User: The target is the LPS-assembly lipoprotein LptE from Opitutaceae.

Target sequence: MPRYSFRVFSTLAIVSFFAGCSNYQLGTSSKLTITTLHVAPVKMVALVPQAEPIISTQLRTAFIQDGRLTLENYAAAADATLSVTIHDYYREVGTVRPGDTGLARKFIVTLTAEATLTDNRSGEDFFTARKMIVKRDVYTDSGQQQAEYQILPLLAEDLAAKASHAVLDTW

Starting binder sequence: DFAKRVADQFSRQLDKAKDNEESMLSQVDYYTRALREFPREQIEEVLRELIRVYREDDSFTKKQREALLELIKRLERLLQ

Predicted complex (target, then binder):
């Protein structure tokens, strides 16, 4: 009697279809369930004077301006902790102009960091040690130190944008 | 270790400067200014590590050794 096989097959297919759709739609639950964030003090591995307060400010500003997450002063009050570590800061000589002066140069400044987002509720990471690399050109017409000092806030802003995107990415 | 990290960072900066004297001198000037803002004890630790690297690491070019020596001299002056 094929009647039992047909009914069992139809019932199983319907259940599988709903389960598949539910899992697919629930897979889009990449919406973060967190509402509060603690931004841990930036860890400076590289020697970059004055960078820590500048980067910390830009990180917090990015989340405040976005407004989806409320910042908390300590991890115990927050659903998640963002930890940023600055690993390297270096500059490379760009194009050298021949012959006229050794002072007018282009440098490419690179800031290298990692971000970890920890779920404080479970102790597991949403992501771990995600690399962030930001670069800016520096033109040294009047003095390398002054030009480089002016670029650091821009690098910090670029880094904060990468970090905030990593946290707020909803797929 | 702070002193080892600073010495490694400076060494990488010398490599990125290639043989450009202006770039190497700018690195020396940058690290001198950056380290001046640190406690004396940390500057002394960096100085000792840089001297150790200068004496023990044979991988530097002649121009890089001159830049490393210049940083050592400037840090010694800071500590006078």
């Amino acid at each position: 009697m094929p009647r039992y096989s047909f009914r069992v097959f139809s019932t199983l297919a319907i259940v599988s279809f709903f389960a598949g759709c539910s899992n697919y739609q629930l897979g889009t639950s990449s919406k973060l369930t967190i509402t509060t964030l603690h931004v841990a003090p930036v860890k400076m591995v590289a020697l970059v004077p004055q960078a820590e307060p500048i980067i910390s400010t830009q990180l917090r500003t990015a989340f405040i301006q976005d407004g989806r997450l409320t910042l908390e002063n300590y991890a115990a009050a927050a659903d998640a902790t963002l930890s940023v570590t600055i690993h390297d800061y270096y500059r490379e000589v760009g194009t050298v102009r021949p012959g006229d002066t050794g002072l007018a140069r282009k440098f490419i400044v690179t800031l290298t960091a990692e971000a970890t987002l920890t779920d404080n509720r479970s102790g597991e990471d949403f992501f771990t040690a995600r690399k962030m690399i930001v670069k800016r050109d520096v033109y040294t017409d009047s003095g390398q130190q002054q030009a480089e000092y002016q670029i650091l806030p821009l690098l910090a802003e670029d880094l904060a944008a990468k970090a905030s995107h990593a946290v707020l990415d909803t797929w | 270790d702070f002193a080892k990290r600073v010495a490694d960072q400076f060494s990488r900066q010398l490599d990125k400067a290639k043989d450009n004297e202006e770039s190497m001198l700018s690195q020396v000037d940058y690290y001198t200014r950056a380290l001046r803002e640190f406690p004396r004890e940390q500057i002394e630790e960096v100085l000792r590590e840089l001297i150790r690297v200068y004496r023990e690491d044979d991988s530097f070019t002649k121009k890089q050794r001159e830049a490393l020596l210049e940083l050592i001299k400037r840090l010694e002056r800071l500590l006078q």

Model: All structures and outcomes here are computed by a structural model, so they are plausible but untested by measurement.

User: What do the binder replacements N20->H, E22->L and E37->F do?

Model: N20 touches target V93, E22 meets target L103 and forms a salt bridge with R105, and E37 rests on target P49. The prediction is essentially unchanged, so the starting design remains the baseline. H20 has no steady partner, L22 only grazes target G102, and F37 stays on P49. The lost contacts may be dispensable.

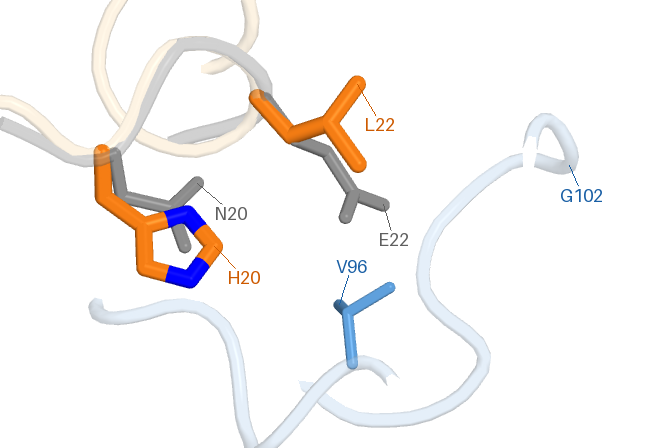
E22->L and N20->H near target V96 and G102, with old side chains gray, new ones orange and target residues blue. The close-ups each come from a single predicted structure, whose polar contacts are dashed; only those that persist from model to model count as bonds in the text.

User: What about S23->I with Q27->R?

Model: S23 brushes target V93 and F107, and Q27 brushes target R91. The pair ranks worse, and the model cannot place the binder reliably. Repulsion between R27 and target R91 is one possible cause.

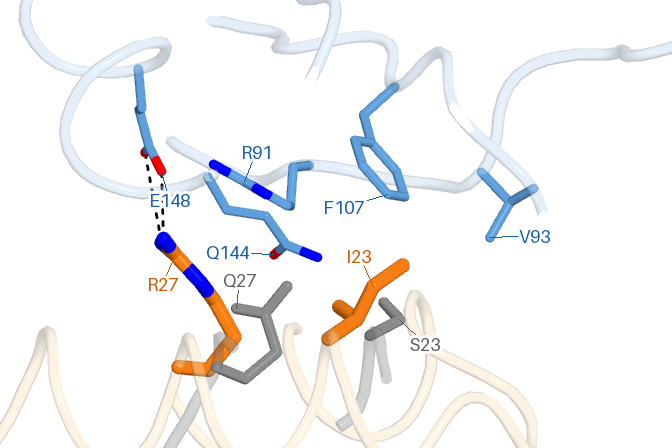
Q27->R and S23->I near target R91, V93 and F107.

User: And F2->D with Q9->M?

Model: Both original residues lie against target L47. Q9 also touches target A46 and hydrogen-bonds to the backbone of L47 and Y89. The predicted effect is strongly negative, with no dependable binding position. Aspartate probably suits the leucine poorly, and methionine cannot reproduce glutamine's hydrogen bonds.

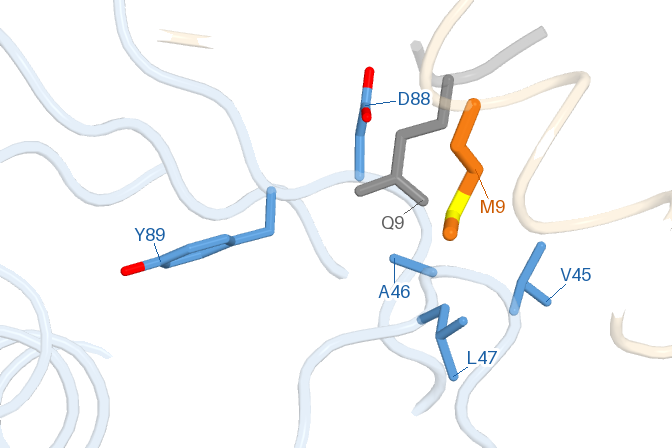
Q9->M near target A46, L47 and Y89.

User: How do R5->Q, N20->F and S26->L fare?

Model: R5 hydrogen-bonds to the target's V45 backbone, N20 touches target V93, and S26 hydrogen-bonds to target R91 and Q144. This variant comes out far behind in the prediction. Its placement is uncertain, so lost hydrogen bonds and added bulk are only suspects.

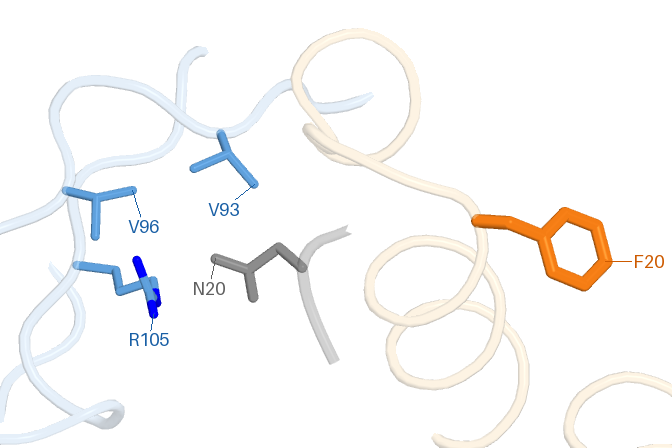
N20->F, overlaid on the earlier pose, near target V93, V96 and R105.

User: What happens with Q13->H, R33->W and F38->Y?

Model: Q13 touches target Y90 and hydrogen-bonds to the backbone of Y89 and R91. R33 meets target Q145, and F38 meets target L47. The modelled interaction gets much stronger, and this becomes the baseline.

H13 keeps the Y89 bond and Y90 contact and adds a hydrogen bond to target D88. W33 spreads across target P49, Q145, E148 and Y149, while Y38 stays on L47. Binder K16 gains a salt bridge to D88, though Q9 loses its Y89 bond. Broader aromatic coverage and better pairing with D88 probably help, but no single replacement can take the credit.

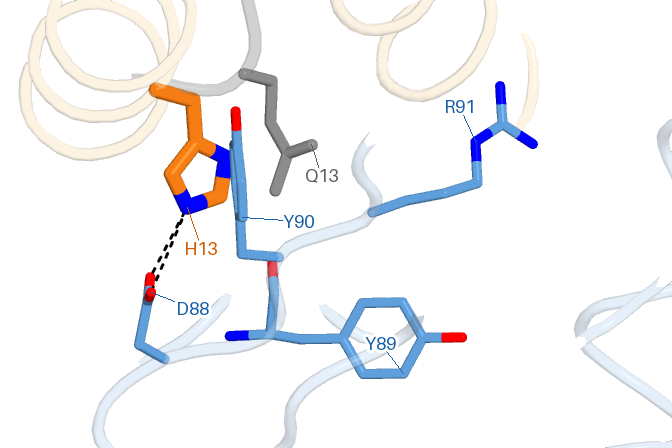
Q13->H beside target D88, Y89, Y90 and R91.

User: From there, what about S26->M, L35->K and E37->T?

Model: S26 hydrogen-bonds to target R91, L35 lies against target L47, and E37 against target P49. The set ranks far worse and yields no trustworthy pose. Lysine may disrupt the hydrophobic cluster around L47, and methionine may fit poorly beside R91.

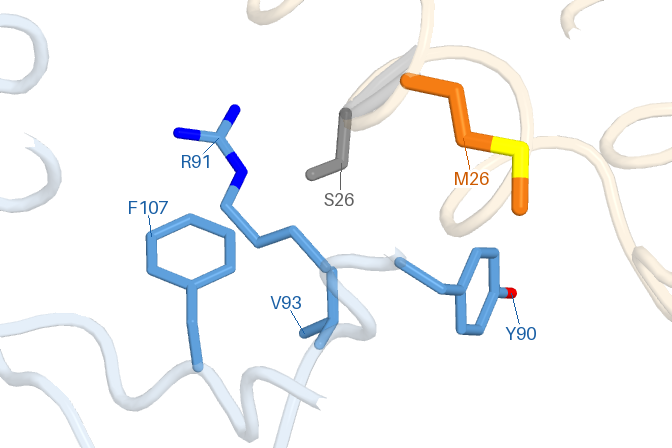
S26->M, overlaid on the earlier pose, near target R91, V93 and F107.

User: And Q9->K, Y30->K and A34->L?

Model: Q9 and Y30 both hydrogen-bond to the target's L47 backbone, and Y30 also lies against target Y89, R91 and E148. A34 nestles by target L47 and P49. These replacements are expected to hurt badly, and the model finds no convincing arrangement. Plausibly, K30 trades a well-fitted ring for a positive charge near R91, while L34 crowds a tight spot.

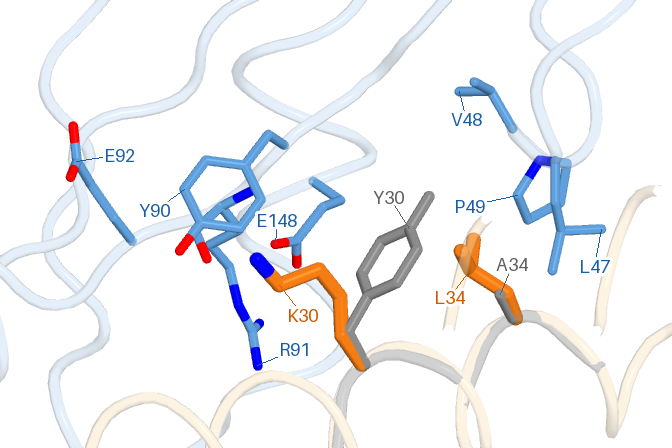
Y30->K and A34->L, overlaid on the earlier pose, near target L47, P49, R91 and E148.

User: What do S26->E, Y30->V and E37->K give?

Model: S26 bonds to target R91, Y30 spans target L47, Y89, R91 and E148, and E37 touches target P49. The predicted effect is negative. E26 forms salt bridges with target R91 and R105, and K37 hydrogen-bonds to target Y149, but V30 reaches only R91. Losing the tyrosine's reach and hydrogen bond may outweigh those gains.

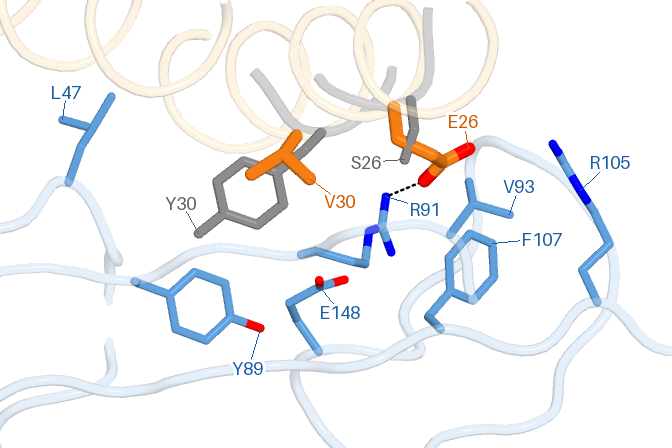
S26->E and Y30->V near target L47, Y89, R91 and R105.

User: How about S26->A, Q27->L and W33->F?

Model: In the baseline, S26 bonds to target R91, and Q27 bonds to its backbone while touching target Y90. W33 covers target P49, Q145, E148 and Y149. The modelled interaction gets weaker. A26 touches target F107, L27 hardly reaches R91, and F33 keeps only Q145 and Y149. The missing hydrogen bonds and smaller ring could both contribute.

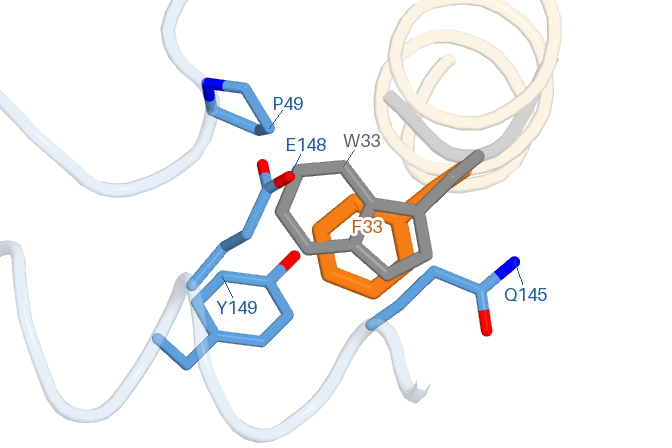
W33->F beside target P49, Q145, E148 and Y149.

User: What does S23->N with S26->D do?

Model: S23 only skims target V93, and S26 hydrogen-bonds to target R91. The pair comes out ahead in the prediction and is carried forward as the baseline. N23 hydrogen-bonds to target Y90 and the V93 backbone, and touches target E92. D26 forms a salt bridge with R91 while meeting target V93 and F107. These short polar side chains seem to match the strand's hydrogen-bonding groups and its arginine, although their separate shares are unknown.

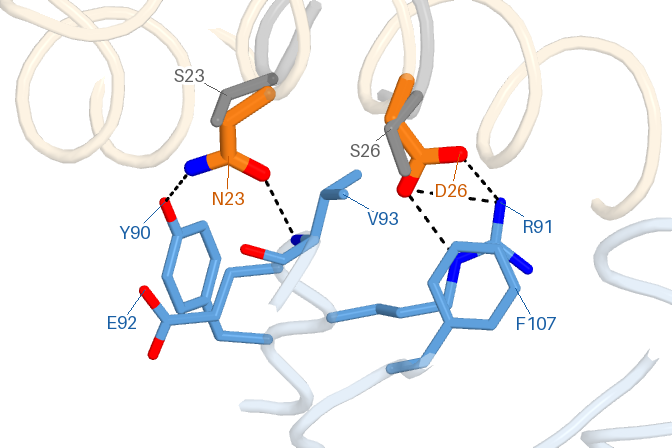
S26->D and S23->N beside target Y90, R91, E92, V93 and F107.

User: And F2->W with D26->V?

Model: F2 rests on target L47, and D26 holds the salt bridge to target R91. The variant ranks about level, so the baseline stays. W2 makes only glancing contact with L47. V26 sits against target R91 and F107, and binder Q27 gains a hydrogen bond to R91, which may compensate for the missing charge.

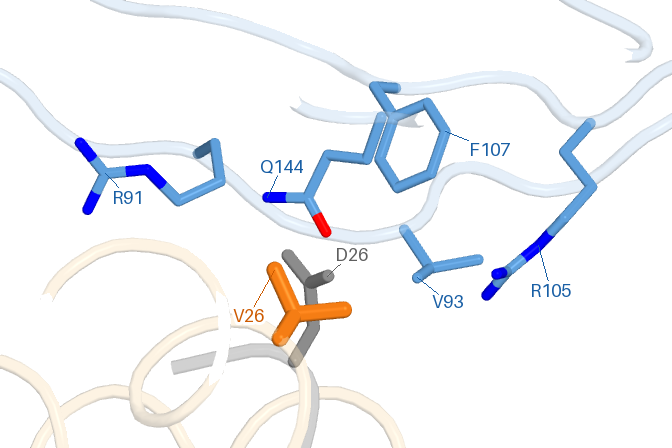
D26->V near target R91, V93 and F107.

User: What if D26->V comes with E37->Q and K62->P?

Model: D26 pairs with target R91, E37 touches target P49, and K62 has no lasting target contact. The predicted effect is neutral, and the baseline stands. V26 again meets target R91 and F107, now with a backbone hydrogen bond to target Q144. Q37 keeps P49, and P62 stays off the target. Together with the previous step, this suggests that a compact hydrophobic residue can substitute for the salt bridge.

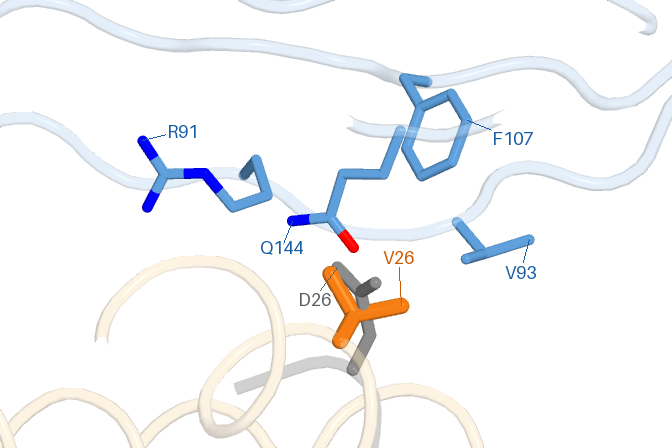
D26->V near target R91, F107 and Q144.

User: What about F2->W, F10->I and N23->D?

Model: F2 touches target L47, F10 has no steady target partner, and N23 engages target Y90, E92 and V93. The modelled interaction gets much weaker. W2 again just grazes L47, and I10 stays off the target. D23 keeps the V93 backbone bond but loses the Y90 bond and puts a negative charge beside target E92. Since W2 appeared in a neutral step, that repulsion is a likelier cause, though I10 might disturb the binder's own fold.

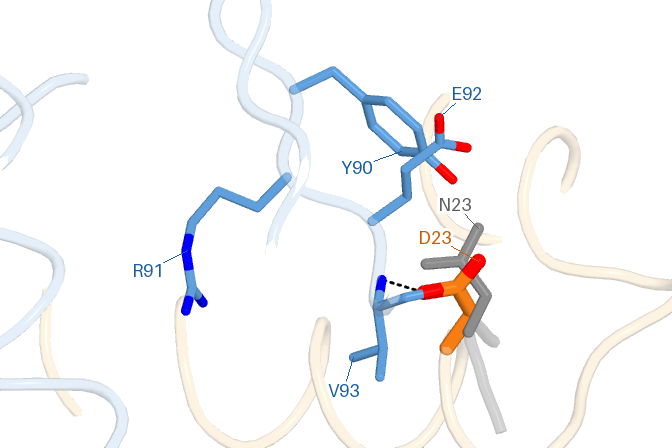
N23->D beside target Y90, E92 and V93.

User: How does R5->E with Q9->L turn out?

Model: R5 hydrogen-bonds to the target's V45 backbone, while Q9 touches target A46 and L47 and bonds to the L47 backbone. The pair is expected to hurt. E5 loses steady contact, L9 keeps only A46, and binder R12 loses its salt bridge to target D88. This loop's exposed backbone seems to need polar partners, and neither new side chain can donate a hydrogen bond.

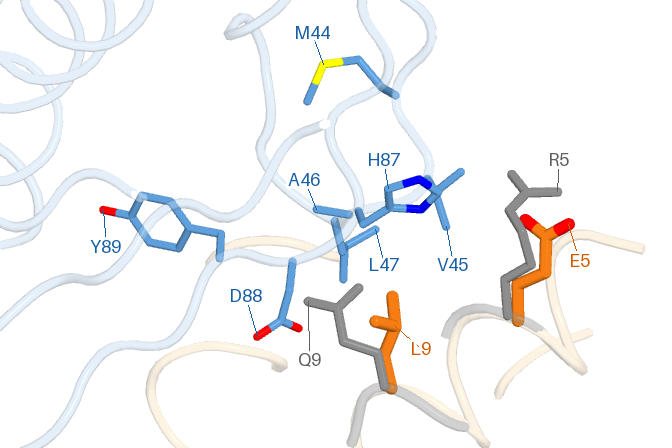
Q9->L and R5->E near target V45, A46, L47 and D88.

User: And R12->Q, Y31->L and R36->V?

Model: R12 forms a salt bridge with target D88, Y31 leans on target L47, and R36 has no regular target contact. The variant ranks much worse. Neither Q12 nor V36 holds onto the target, and L31 scarcely reaches L47. Losing both the charge pair and the ring's coverage is a likely explanation.

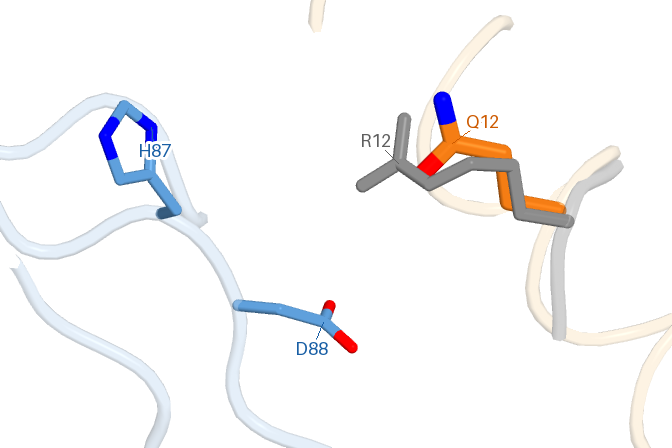
R12->Q near target H87 and D88.

User: What about H13->N with A34->G?

Model: H13 hydrogen-bonds to target D88 and touches Y90, while A34 fits against target L47 and P49. This pair falls far behind in the prediction. N13 keeps Y90 and bonds to the target's Y89 backbone, but loses D88. G34 makes only faint contact, and binder Y30 loses its L47 hydrogen bond. Glycine probably leaves a gap and may loosen the helix.

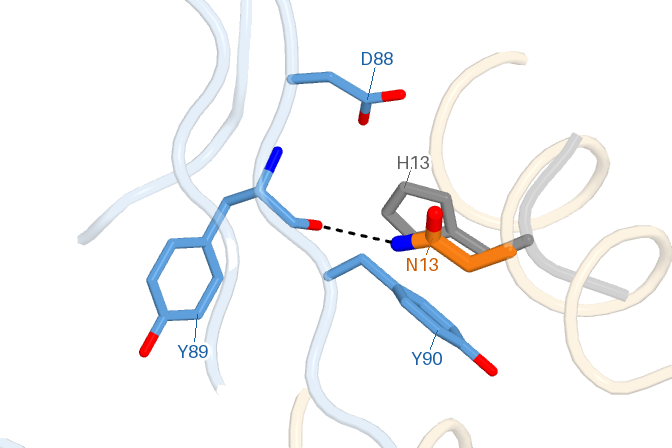
H13->N beside target D88, Y89 and Y90.

User: Which design is best overall, and what does this target want?

Model: The best carries Q13->H, S23->N, S26->D, R33->W and F38->Y. It ranks far better than the start, with a confidently predicted interface.

Final sequence: DFAKRVADQFSRHLDKAKDNEENMLDQVDYYTWALREYPREQIEEVLRELIRVYREDDSFTKKQREALLELIKRLERLLQ

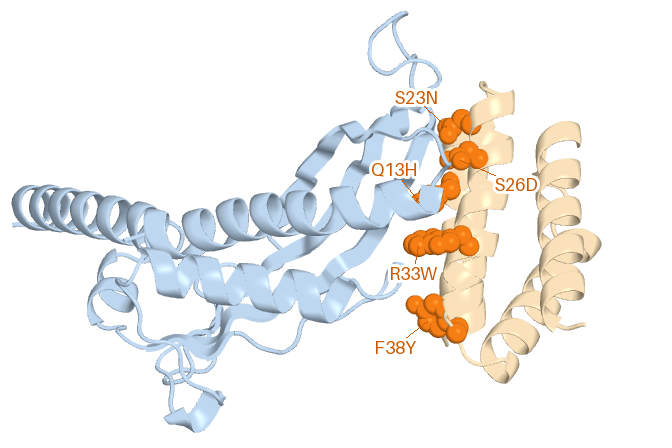
The final complex, with the target pale blue, the binder pale orange and side chains that differ from the start as orange spheres.

The predictions favor a hydrophobic cradle for target L47, built from binder F2, V6, Y31, L35 and Y38, with a small alanine at 34. Hydrogen-bond donors R5, Q9 and Y30 secure that loop's backbone. Large rings suit positions 30 and 33, with Y30 reaching target Y89 and R91, and W33 covering target P49, Q145 and E148.

Along the target's strand, the model favors binder R12, H13 and K16 around target D88, neutral amides at 23 and 27, and a compact aspartate or valine at 26 beside target R91. Binder positions 20, 22 and 37 appear more forgiving.

Because replacements came in groups, the cautions are inferences. The predictions argue against charges in the L47 cradle, like charges beside target R91 or E92, smaller side chains at 30, 31 and 33, leucine or glycine at 34, and trading backbone hydrogen bonds for hydrophobic bulk.